# Designing a minibinder against a gammaproteobacterial endonuclease

The target is an endonuclease from Gammaproteobacteria.

Target sequence: MNWSVYIIIASDHSLYTGITTDICRRWKQHSDGKGGARYFRGRKPTWLAYFEPGHDRSTASRREAEIKKWPKQKKQALLQSDSNQVSQLNGLLPTAT

Starting binder: LLEEIKRKVDSPRRKGLSFEAIVSTVWLQMAESKESKELREIAENASPEEFVELVREALRELQ

A model of the two together, with the target as the first chain:
């Protein structure tokens, strides 16, 4: 129940999908380049655009895999859906640092 | 410029998206705009803080 699915908009406009138990820590890892995904070695995370809490590890992994298969336009539609709980993350708008 | 941003934020605002979702959605739309190089450059060159303020101002004018 403490797993979340998230999507980051990167500087090259791509959408990175991941899962985590601690979105604040994970965002800092990607943004600082310390312990973040290799995906962000050539592109910067710009916006934390999607947050879907309430998963366990198994359901989060399945949701991540499902979303990763979607075309970009479908991922973009997800950002605008009622399932997006990014508003719960006060203070995580990417004000660098 | 602000009028173009207001047009971009109006639809997600009417859909009831949170401020955070509006910011990221509009940023991506502007960054990939086919209609205006100026909009693409604003998205690419603005700091996150500057872009947040642009969206906030546009929302204030729509209220």
């Amino acid at each position: 129940m403490n797993w979340s699915v998230y999507i980051i908009i990167a500087s090259d406009h791509s959408l990175y999908t991941g899962i985590t138990t601690d979105i604040c820590r994970r965002w800092k890892q990607h943004s600082d380049g310390k312990g973040g995904a290799r995906y962000f070695r050539g592109r910067k995370p710009t916006w934390l655009a999607y947050f879907e809490p309430g998963h366990d590890r198994s359901t989060a992994s399945r949701r991540e895999a499902e979303i990763k298969k979607w075309p970009k336009q479908k991922k973009q539609a997800l950002l605008q859906s009622d399932s997006n709980q990014v508003s719960q993350l006060n203070g995580l708008l990417p004000t660098a640092t | 410029l602000l009028e173009e941003i207001k047009r971009k934020v109006d639809s997600p605002r009417r859909k009831g998206l949170s401020f955070e979702a509006i910011v990221s959605t509009v940023w991506l739309q502007m960054a990939e705009s086919k209609e205006s190089k100026e909009l693409r450059e604003i998205a690419e060159n603005a700091s996150p803080e500057e872009f947040v303020e642009l969206v906030r101002e546009a929302l204030r004018e729509l209220q």

Every structure and binding outcome here is a computational prediction, and none comes from an assay.

## Around the target's W47

The first mutant combines S24D, A31G and V52L. In the binder's helix 2, S24 rests against the target's W47 and A49, and A31 against its H13; V52, in helix 4, also meets W47. Note that these changes are expected to weaken the complex greatly. No reliable pose emerges. Burying a charge at 24 or loosening the helix with glycine could each be responsible.

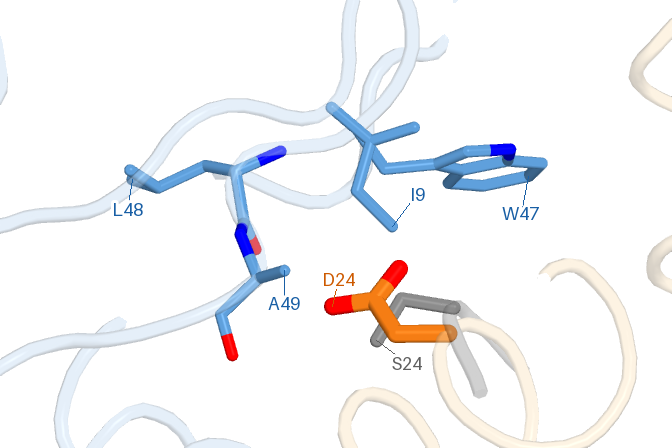
S24D overlaid on the starting pose near target W47 and A49, with the old side chain gray, the new one orange and target residues blue. Here and below, any dashes link polar atoms that lie close in one sampled model; only those that persist from model to model count as bonds in the text.

Next come W27V and Q29R, both in helix 2. The binder's W27 spans target I9, H13, T46 and W47, while Q29 only grazes target Q80. The short version: likely much worse binding. The model cannot place this mutant confidently, plausibly because valine covers so much less surface than tryptophan.

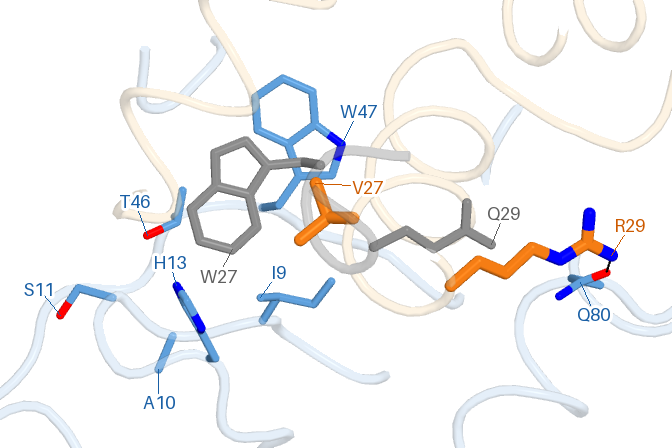
W27V and Q29R with target I9, H13, W47 and Q80.

E4K changes a helix 1 residue with no lasting target contact, and P48N replaces a helix 4 proline lying against target P94. Predicted binding goes up, and this mutant becomes the current lead. N48 hydrogen-bonds to the target's T46 backbone and touches its W47 and A96. Binder S18 gains target S87, and binder E20 trades target L93 for V86. The new hydrogen bond is a plausible cause, though P48N is not tested alone.

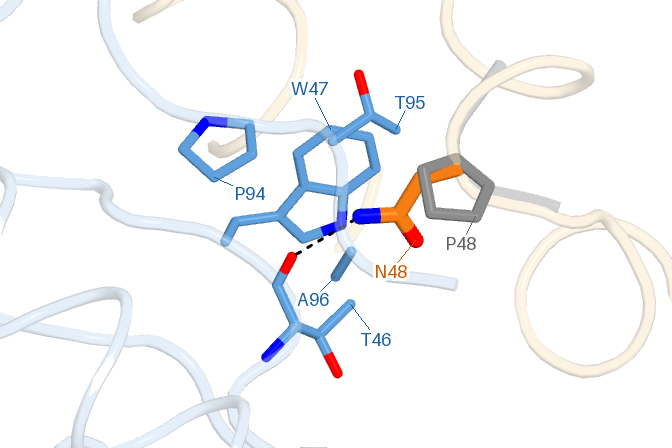
P48N with target T46, W47, P94 and A96.

W27Y swaps the broad tryptophan, alongside E49V in helix 4, where the glutamate brushes target A96 and T97. The pair is expected to weaken the complex sharply. Y27 reaches the same target residues as before and V49 stays marginal. Binder N48 gains target P94, but binder S18, E20 and S24 lose their contacts with target S87, V86 and W47, respectively. The smaller ring may seat the helix differently.

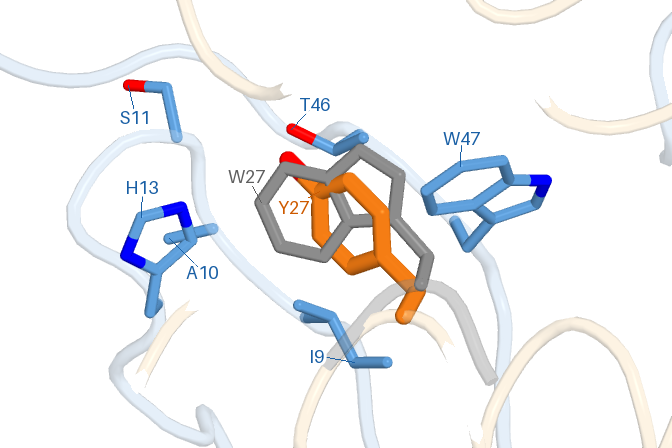
W27Y with target I9, H13, T46 and W47.

## From the target's V86 to its H13

This mutant carries S18M, A21V and E44D. The binder's loop residue S18 touches target S87, A21 in helix 2 skims target L79, N84 and V86, and E44 in helix 3 hydrogen-bonds to target H13. In short, binding is likely far worse. With no dependable pose, crowding at 21 and an aspartate too short to reach H13 are only guesses.

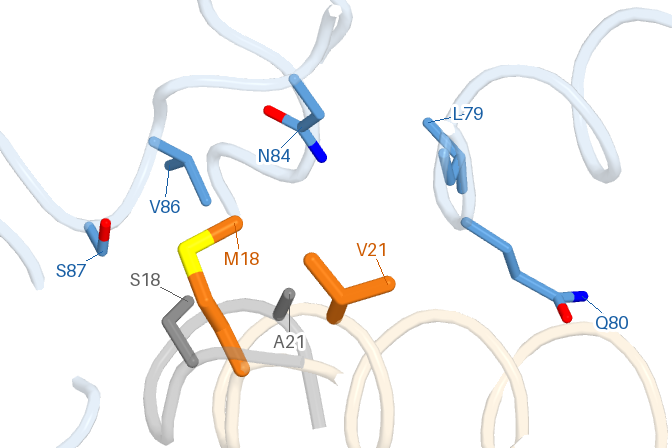
S18M and A21V with target L79, N84, V86 and S87.

D10N alters a helix 1 residue without steady target contact, while S24P replaces the serine against target W47 and A49. Modelled binding rises, making this the current lead. P24 keeps both neighbors, and binder E20 takes over the target's S87 from binder S18. Proline often disrupts helices, but here its compact, nonpolar ring may suit the surface better than a hydroxyl does.

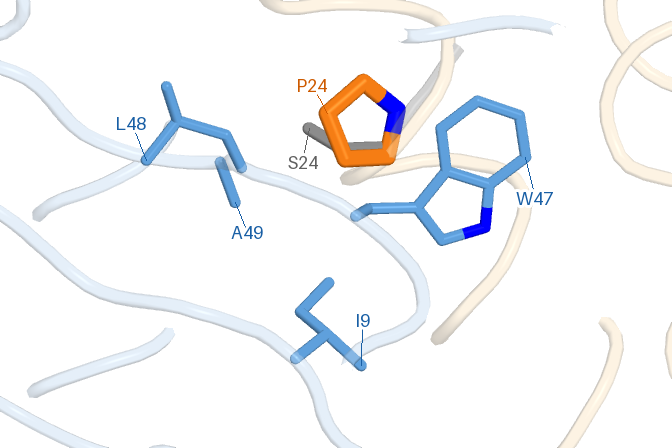
S24P with target I9, W47, L48 and A49.

A21V, P24W and E44N follow, changing the binder's light touch near target V86, its proline against W47 and A49, and its hydrogen bond to H13. The complex is expected to be much weaker. No convincing pose results. Tryptophan may be too large for a site that suits serine and proline, though either accompanying change could also hurt.

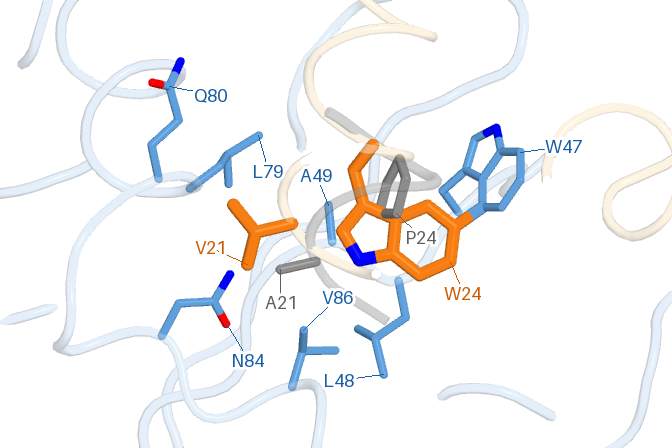
P24W and A21V with target W47, A49, L79 and V86.

L17K replaces a loop leucine resting on target Q80, while P24F and F51W, the latter in helix 4, enlarge side chains that meet target W47. The short version is a large predicted loss of binding. All three keep their target neighbors, but binder K15 loses its hydrogen bond to Q80. Extra bulk around W47 may shift the binder.

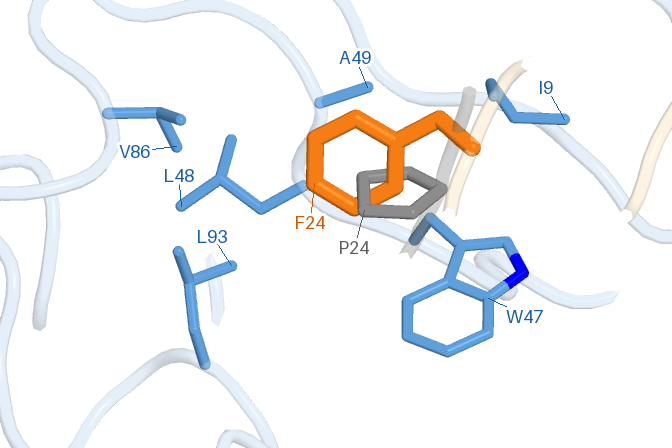
P24F with target I9, W47, A49 and V86.

W27Y returns at the position spanning target I9, H13, T46 and W47, now with R60K, in helix 4 and without steady target contact. Predicted binding goes down. Y27 keeps I9 and W47 but loses H13 and T46. Since K60 also stays clear of the target, the smaller ring is the likelier cause.

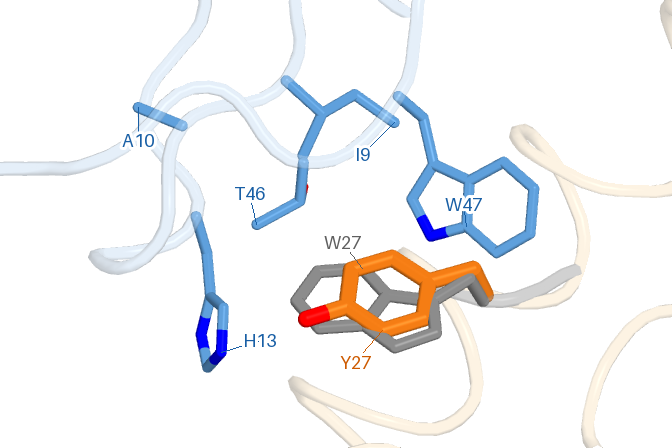
W27Y with target I9, H13, T46 and W47.

## Helix 2 and the target's Q80

V23I and T25V alter helix 2 residues touching target W47 and Q80, respectively, and I42V alters a helix 3 residue with no stable target contact. Together they are expected to strengthen the complex, and this mutant becomes the current lead. I23 stays on W47, while V25 reaches target L79 as well as Q80. Exchanging threonine's hydroxyl for a methyl probably suits that leucine, though the credit cannot be divided among the changes.

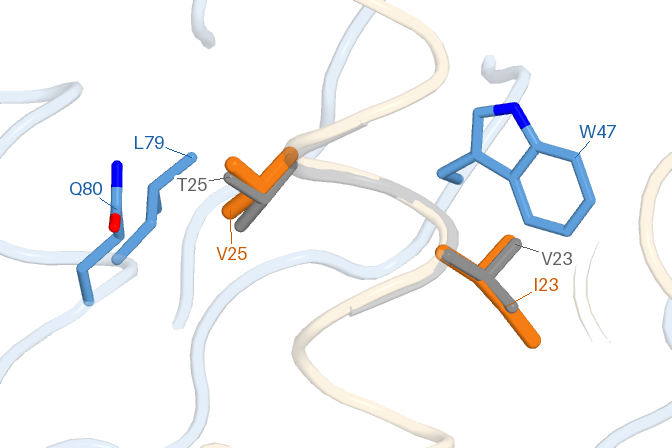
T25V and V23I with target W47, L79 and Q80.

Next are V25G, L28F and V52T. Binder V25 covers target L79 and Q80, L28 in helix 2 meets target I9, H13 and Q76, and V52 meets target W47. The upshot is likely much poorer binding. F28 adds target L15 and K72, but G25 loses contact and T52 scarcely reaches W47. The hydrogen bonds from binder K15 to Q80 and binder E32 to H13 also vanish. Added contacts in one place apparently fail to offset losses elsewhere.

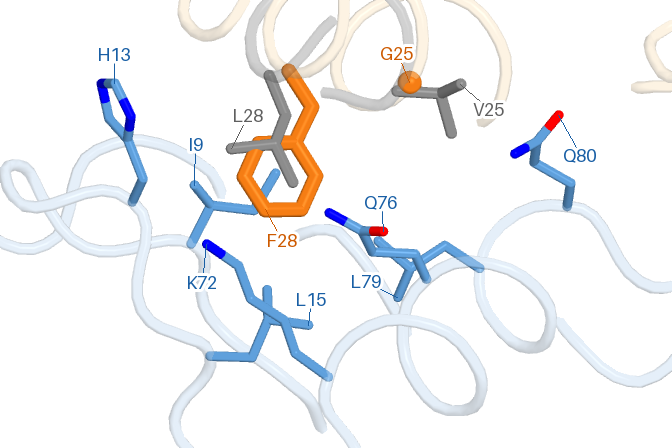
L28F and V25G with target I9, H13, Q76, L79 and Q80.

## The binder's loop and helix 4

L17F changes the leucine on target Q80, and N48A changes the asparagine that bonds to the target's T46 backbone and touches W47. Computed binding drops steeply. F17 stays on Q80, but A48 touches only target A96, and its methyl cannot form the hydrogen bond. Binder K15 and E32 lose their hydrogen bonds too, and E20 leaves target V86, suggesting a wider shift.

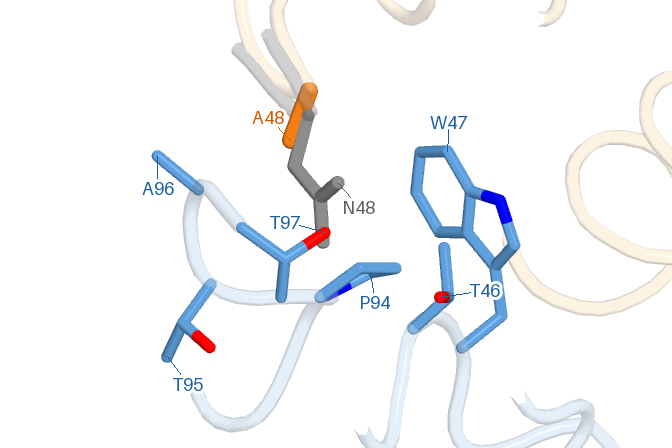
N48A with target T46, W47 and A96.

S18D, P24I and N48D alter, in turn, a slight contact with target V86 and S87, the proline on W47 and A49, and the hydrogen bond to T46. This combination is expected to weaken the complex severely. Its pose is uncertain. Isoleucine may crowd the site at 24, and aspartate, unlike asparagine, has no side-chain amide to donate a hydrogen bond.

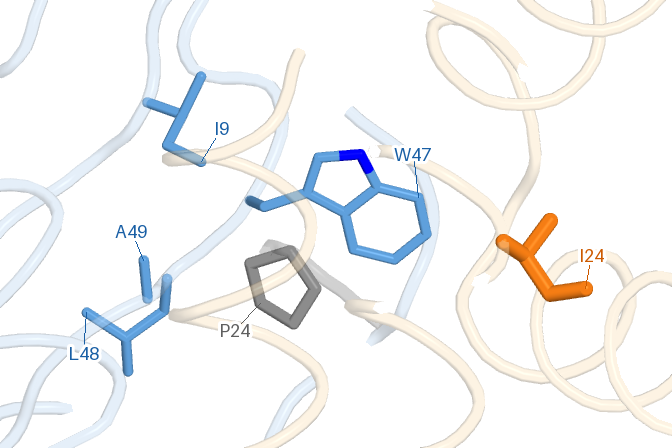
P24I overlaid on the current lead's pose, with target I9, W47 and A49.

## Polar edges and the middle of helix 2

E20H and E32Y replace glutamates in helix 2. E20 lies against target V86, S87 and N90, while E32 hydrogen-bonds to target H13 and forms a salt bridge with K72. In brief, binding is likely far weaker. H20 hydrogen-bonds to N90 and touches target A96, but leaves V86 and S87. Y32 still touches H13 and hydrogen-bonds to K72, yet the salt bridge is gone, as are the bonds from binder positions 32 and 44 to H13. Neutral replacements may be poor substitutes for these charges.

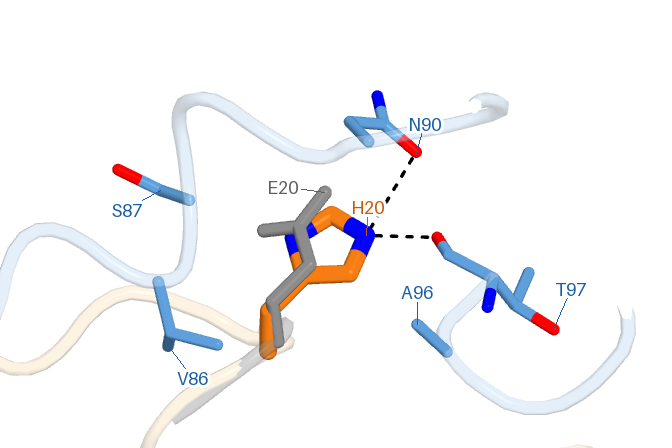
E20H with target V86, S87, N90 and A96.

L17K, at the leucine on target Q80, is now paired with E49N, at a glutamate grazing target A96. Predicted binding falls a long way. K17 gains a hydrogen bond to the Q80 backbone and a salt bridge with target D82, while N49 remains peripheral. Binder K15 loses its bond to Q80, as with every replacement of L17, so the leucine may help position it.

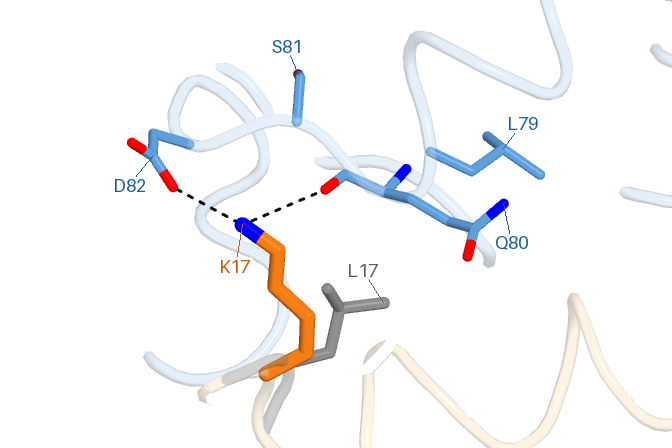
L17K with target Q80 and D82.

P24K and W27M change the binder's proline on target W47 and A49 and its tryptophan across target I9, H13, T46 and W47. The complex is expected to be far weaker. No trustworthy pose is found. Lysine probably brings bulk and charge into a tight spot, and flexible methionine lacks tryptophan's flat face.

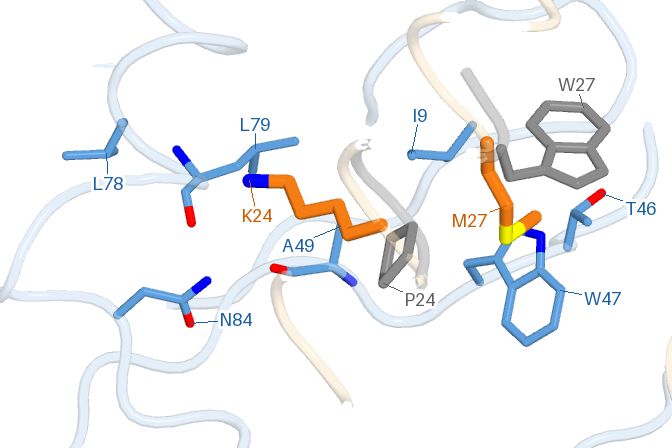
W27M and P24K overlaid on the current lead's pose, with target I9, T46, W47 and A49.

## The whole interface

The best design carries E4K, D10N, V23I, S24P, T25V, I42V and P48N. It is predicted to bind far better than the start, with a confidently modelled interface.

Final binder: LLEKIKRKVNSPRRKGLSFEAIIPVVWLQMAESKESKELREVAENASNEEFVELVREALRELQ

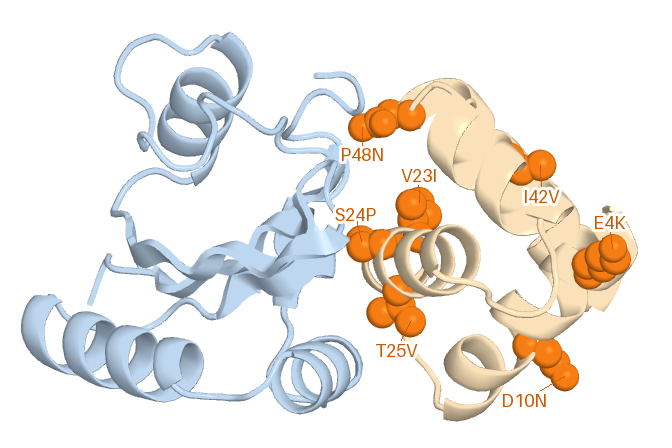
The final complex, with the target pale blue, the binder pale orange and side chains that differ from the start as orange spheres.

The predictions favor a close nonpolar fit around the target's W47, supplied by binder I23, P24, W27, F51 and V52. Position 27 does best as tryptophan, and position 24 as something compact and uncharged. Binder V25 and L28 extend this surface toward target L79 and I9.

Around that core, they favor asparagine at binder position 48 for the target's T46 backbone, glutamates at 32 and 44 for its H13 (and, from 32, K72), E20 along its V86 to N90 stretch, and K15 with L17 at its Q80. They disfavor bulk or charge at 24, smaller residues at 27, glycine in helix 2, and new contacts that cost established hydrogen bonds. Because every mutant combines changes, these preferences remain inferences.